# Mutants of a minibinder against a putative bacterial XRE-family transcriptional regulator

Target: MEVMVATTEPVRTSESDRAGKMLRDWRLRKGLSQLALSSQAGISARHLSFVETGRSVPSTELIVHLGEHLEIPLRERNRILLAAGHAPVYSHHRPDDPELAVVRSELSQMIAAVEPVPAVICDRHWGLVEANGTIAVLLDGCAPHLLEPPANVLRLTLHPDGMAPRIANLATIRNHLIGQVRRRAEWTGDRVLADLARELSAYSSDSDEESESVDDSVVVPLRLRHPDGELSFFTMAAALTSARDVTIDEYTVELFAPADGRTREFLTDHA

Starting binder: SRREIRRILVAYALQAAELLLDFFPGGEADDAIDRLLARWAPALREDDDDEEARRLRARFRRVERRLERARRRRR

All structures and binding effects were computed rather than measured.

## Phe23Ala/Leu37Phe

In the binder's first helix, Phe23 packed against target Met236 and Ala257, and its backbone hydrogen-bonded to Arg264. Leu37, in the second helix, had no stable target contact. The bottom line was improved predicted binding, and this mutant became the working design. Ala23 kept the backbone bond, Phe37 made no lasting contact, and binder Glu4 and Tyr12 gained hydrogen bonds. The ring at 23 seemed dispensable, although neither mutation could be credited alone.

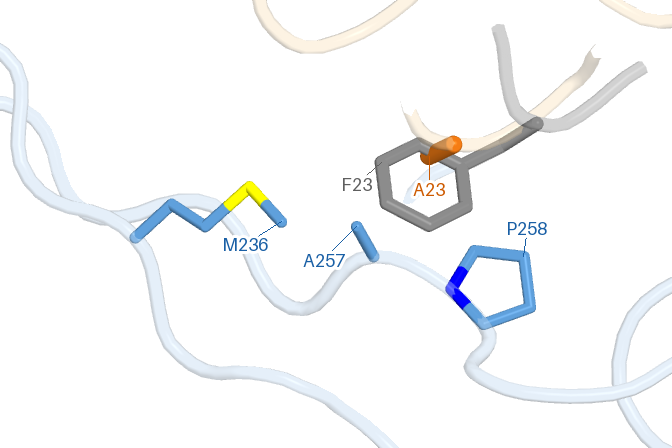
Phe23Ala near target Met236, Ala257 and Pro258, with the old side chain gray, the new one orange and target residues blue. The close-ups each come from a single predicted structure, whose polar contacts are dashed; the discussion ignores those that don't recur across predictions.

## Leu36Met/Arg39His

In the second helix, Leu36 lay against target Ala113 and Val114, while Arg39 formed a salt bridge with Glu106 and a hydrogen bond with Gln109. Relative to the working design, predicted binding deteriorated sharply. No reliable pose emerged. Histidine, shorter and mostly neutral, was probably a poor partner for Glu106.

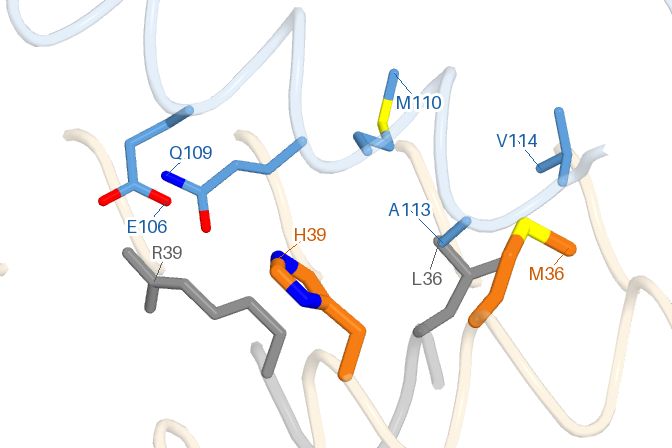
Leu36Met/Arg39His near target Glu106, Gln109, Ala113 and Val114.

## Leu20Ile/Arg39Val

First-helix Leu20 contacted target Val114 and Val117, and Arg39 paired with Glu106. In the modelled complex, this mutant bound far less favorably than the working design. Ile20 only grazed Met236 and Leu255, and Val39 met Ala113 without replacing the salt bridge. Both new residues were β-branched, which may also have strained the helices.

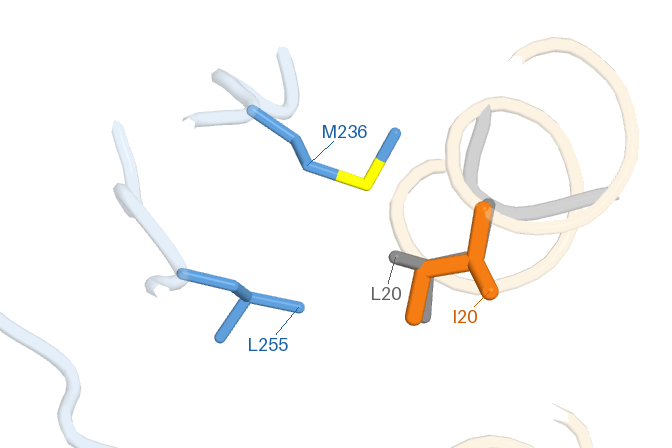
Leu20Ile near target Met236 and Leu255, with the old binder superimposed on the new pose.

## Glu4Ala/Arg39Tyr

Glu4, early in the first helix, hydrogen-bonded to target Ser242 and the Ala243 backbone, while Arg39 engaged Glu106 and Gln109. The mutant's predicted affinity decreased greatly. Its placement was uncertain, perhaps because both helices lost a polar anchor at once.

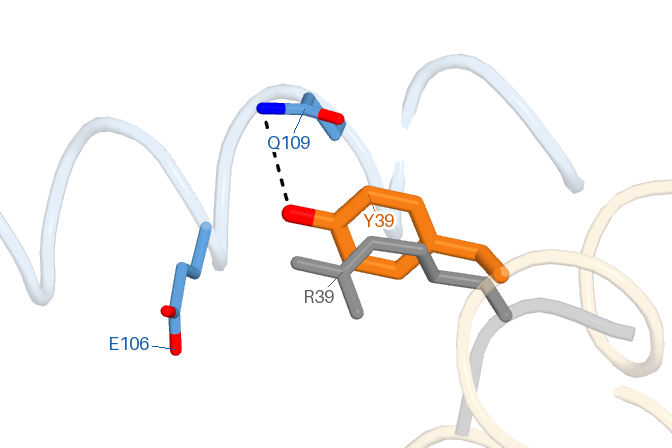
Arg39Tyr near target Glu106 and Gln109.

## Ala16Arg/Ala23Thr

First-helix Ala16 lightly touched target Val114 and Leu255, and Ala23 bonded to Arg264 through its backbone. The computed binding outlook was strongly negative. No dependable pose was found. A long, charged arginine plausibly fitted badly among nonpolar residues, though Thr23 may have contributed.

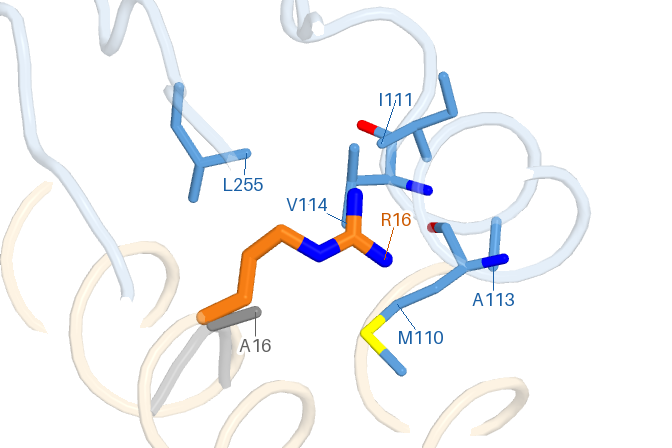
Ala16Arg near target Met110, Val114 and Leu255, with the mutant superimposed on the earlier pose.

## Ala23Met

Ala23 offered only its backbone hydrogen bond to target Arg264. Methionine appeared to leave predicted affinity much lower. It reached Val117, Leu255 and Ala257, but the Arg264 bond disappeared, and binder Ile5 and Tyr12 lost contacts. Extra bulk here may have disturbed the seating of the whole helix.

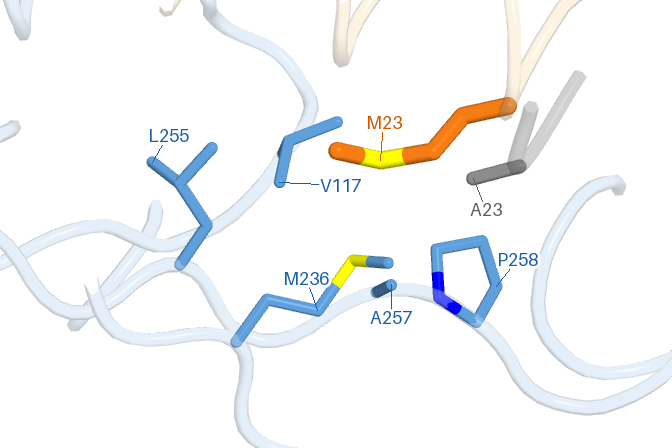
Ala23Met near target Val117, Leu255 and Ala257.

## Ser1Lys/Arg39His

The binder's terminal Ser1 had no persistent target contact, whereas Arg39 bound Glu106 and Gln109. The net result was much poorer predicted binding. Lys1 found no partner, His39 only brushed Glu106 and Gln109, and binder Trp40 lost its hydrogen bond to Glu106. The missing salt bridge was the likelier cause.

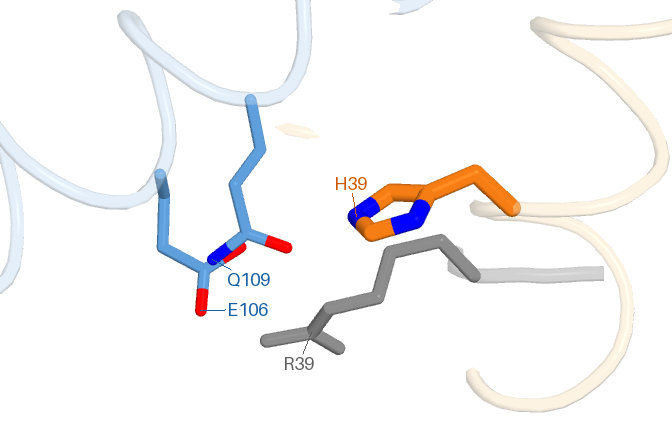
Arg39His near target Glu106 and Gln109.

## Tyr12Met/Arg39Ile

First-helix Tyr12 packed among target residues including Leu107, Met110 and Leu240, and hydrogen-bonded to the Ala238 and Val253 backbones. Arg39 paired with Glu106. Against the working design, computed binding worsened. Met12 retained much of the packing but neither hydrogen bond, and Ile39 skimmed Gln109 and Ala113. Nonpolar contact apparently could not replace the polar interactions.

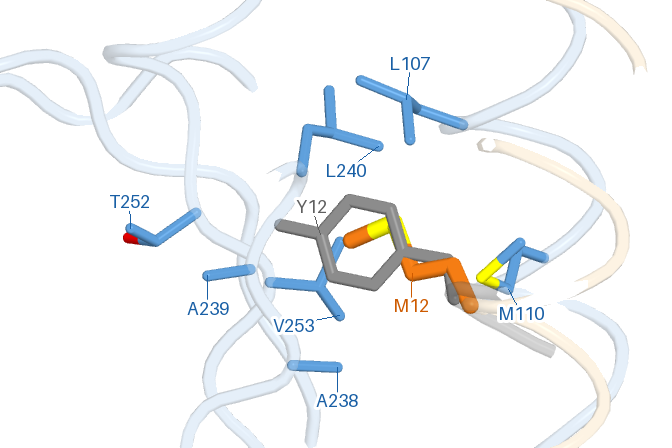
Tyr12Met near target Leu107, Met110, Ala238, Leu240 and Val253.

## Ile5Val/Leu36Ile

First-helix Ile5 rested on target Val103 and Ile248, and Leu36 on Ala113 and Val114. In the model, this mutant bound much less favorably than the working design. Val5 reached only Val103, Ile36 scarcely met its partners, and binder Ile8 lost Leu240 and Thr241. Looser packing on both helices was a plausible explanation.

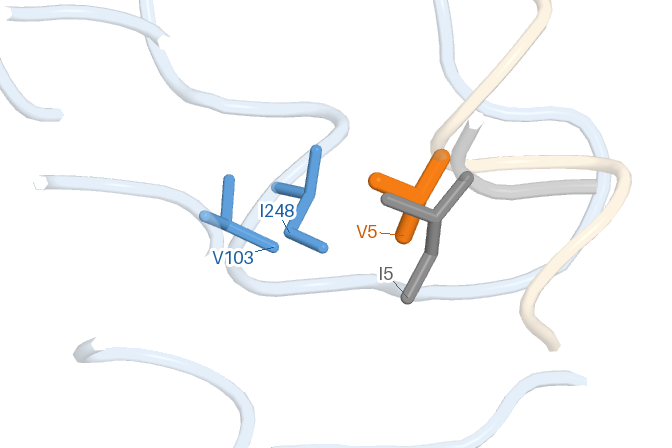
Ile5Val near target Val103 and Ile248.

## Arg2Lys/Leu36Ile

Arg2, at the start of the first helix, grazed target Glu99, while Leu36 contacted Ala113 and Val114. Predicted affinity fell steeply. Lys2 made no stable contact, Ile36 touched only lightly, and binder Tyr12, Ala23 and Trp40 each lost a hydrogen bond. Since Arg2 was peripheral, isoleucine's branching near the backbone was the stronger suspect.

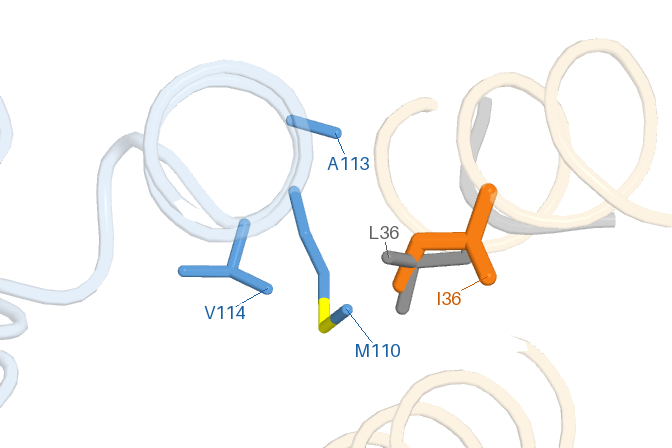
Leu36Ile near target Met110, Ala113 and Val114.

## Gln15Ser/Leu36Val

First-helix Gln15 packed against target Ala238, and Leu36 against Ala113 and Val114. The modelled outlook for binding was markedly negative. Both shorter replacements made only marginal contact, and binder Glu4 lost its hydrogen bonds. Both positions may have needed more reach, but their effects were not separated.

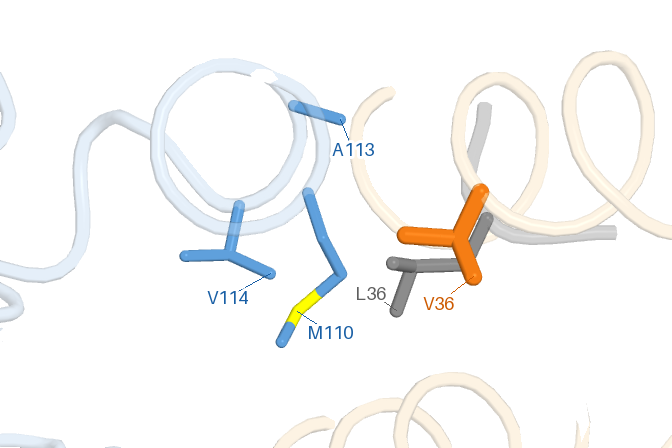
Leu36Val near target Met110, Ala113 and Val114.

## Arg2Tyr/Ile5Ala

Arg2 lay at the edge of target Glu99, and Ile5 contacted Val103 and Ile248. These mutations seemed to leave computed affinity far lower. Tyr2 gained Val102, but Ala5 hardly reached Val103 and binder Glu4 lost its hydrogen bonds. The peripheral ring presumably failed to compensate for the smaller residue at 5.

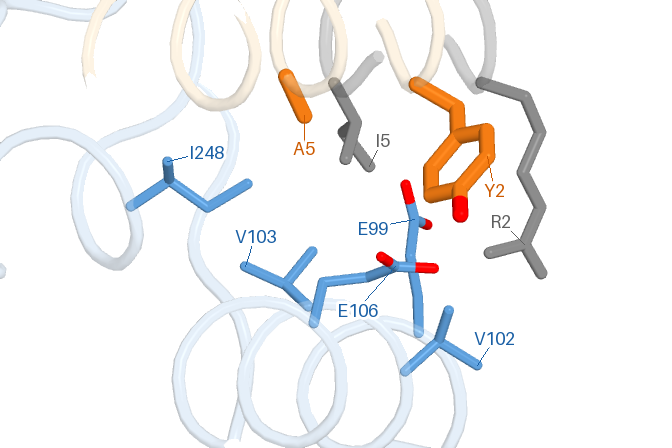
Arg2Tyr/Ile5Ala near target Glu99, Val102, Val103 and Ile248.

## Ala16Leu

Ala16 made only glancing contact with target Val114 and Leu255. The upshot was improved predicted binding, and this mutant became the working design. Leu16 packed against Met110, Val114, Val253 and Leu255, probably filling a hydrophobic space that alanine had left open. The pose shifted, bringing binder Tyr12 onto Ile248, Leu20 onto Leu255 and Ala23 onto Met236. Glu4 gave up its bonds to Ser242 and Ala243, and Ile5 left Ile248.

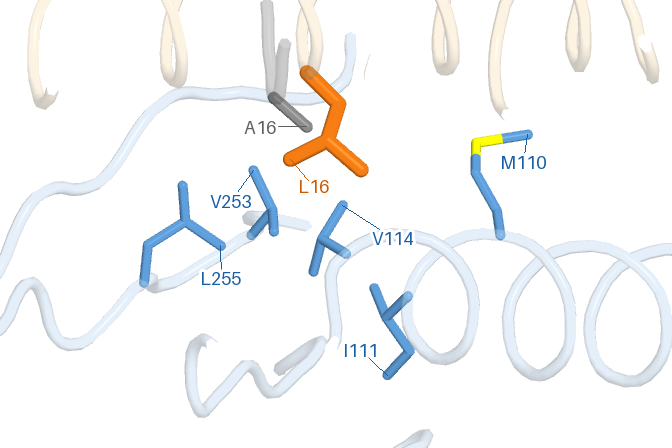
Ala16Leu near target Met110, Val114, Val253 and Leu255.

## Trp40Phe

Second-helix Trp40 hydrogen-bonded to target Glu106 and packed against Gln109 and Met110. Compared with the new working design, predicted binding deteriorated. Phe40 kept only Met110, although binder Arg39 picked up Gln109. The smaller ring lacked the indole NH that donated to Glu106, which likely explained the loss.

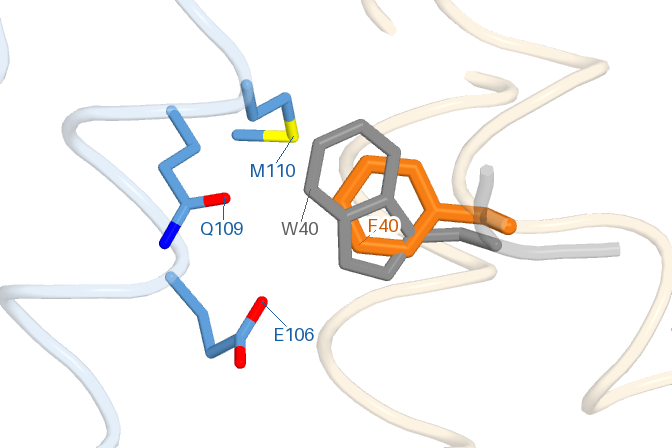
Trp40Phe near target Glu106, Gln109 and Met110.

## Arg39Leu

Arg39 still formed its salt bridge with target Glu106. In the computed complex, this mutant bound less favorably than the working design. Leu39 only brushed Gln109, Met110 and Ala113, and binder Trp40 lost its hydrogen bond to Glu106. This single mutation supported the inference from the double mutants that arginine's charge and reach mattered.

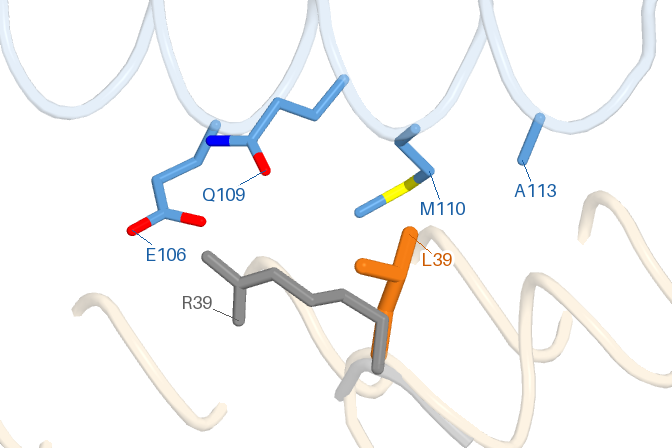
Arg39Leu near target Glu106, Gln109, Met110 and Ala113.

## Leu16Phe

Leu16 sat among target Met110, Val114, Val253 and Leu255. The mutant's predicted affinity decreased. Phe16 reached Ile111, Ile121 and Leu240 but gave up Val114 and Leu255. The rigid ring probably matched this space less well than leucine did.

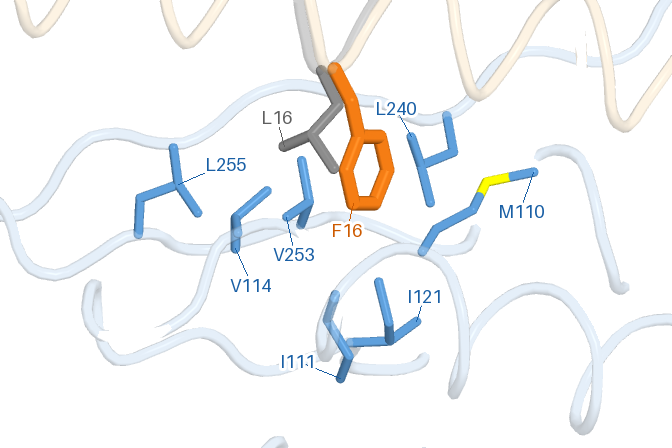
Leu16Phe near target Met110, Ile111, Val114, Ile121, Leu240 and Leu255.

## Final design and the target's preferences

The best design carried Ala16Leu/Phe23Ala/Leu37Phe. It had a confidently modelled interface and was predicted to bind far better than the starting binder.

Final binder: SRREIRRILVAYALQLAELLLDAFPGGEADDAIDRLFARWAPALREDDDDEEARRLRARFRRVERRLERARRRRR

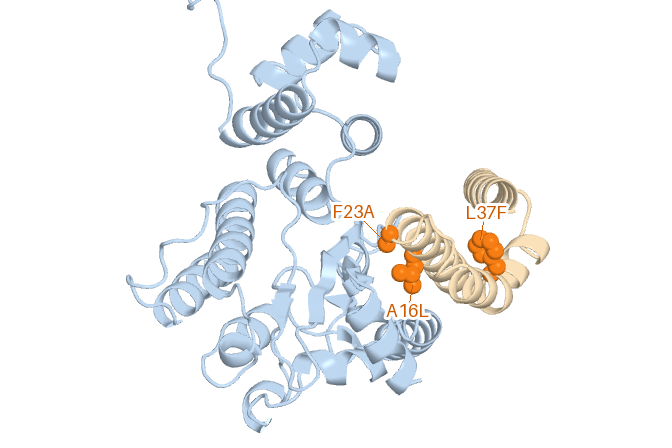
The final complex, with the target pale blue, the binder pale orange and side chains differing from the start as orange spheres.

The predictions favored a nonpolar first-helix face against target Met110, Val114, Val253 and Leu255. Leucine suited binder position 16 better than alanine or phenylalanine, with Leu19 and Leu20 extending the contact and a small alanine at 23. Tyr12 combined packing with hydrogen bonds to the target backbone, at Leu240 and Ile248 in the final pose. On the second helix, the predictions favored the positive charge of Arg39 and the hydrogen-bonding ring of Trp40, both directed at target Glu106.

They disfavored methionine at 23 and every tested replacement of Arg39. Arginine at 16, β-branched residues at 20 or 36, and shorter side chains at 4, 5 or 15 also appeared best avoided, although these were tested only in double mutants.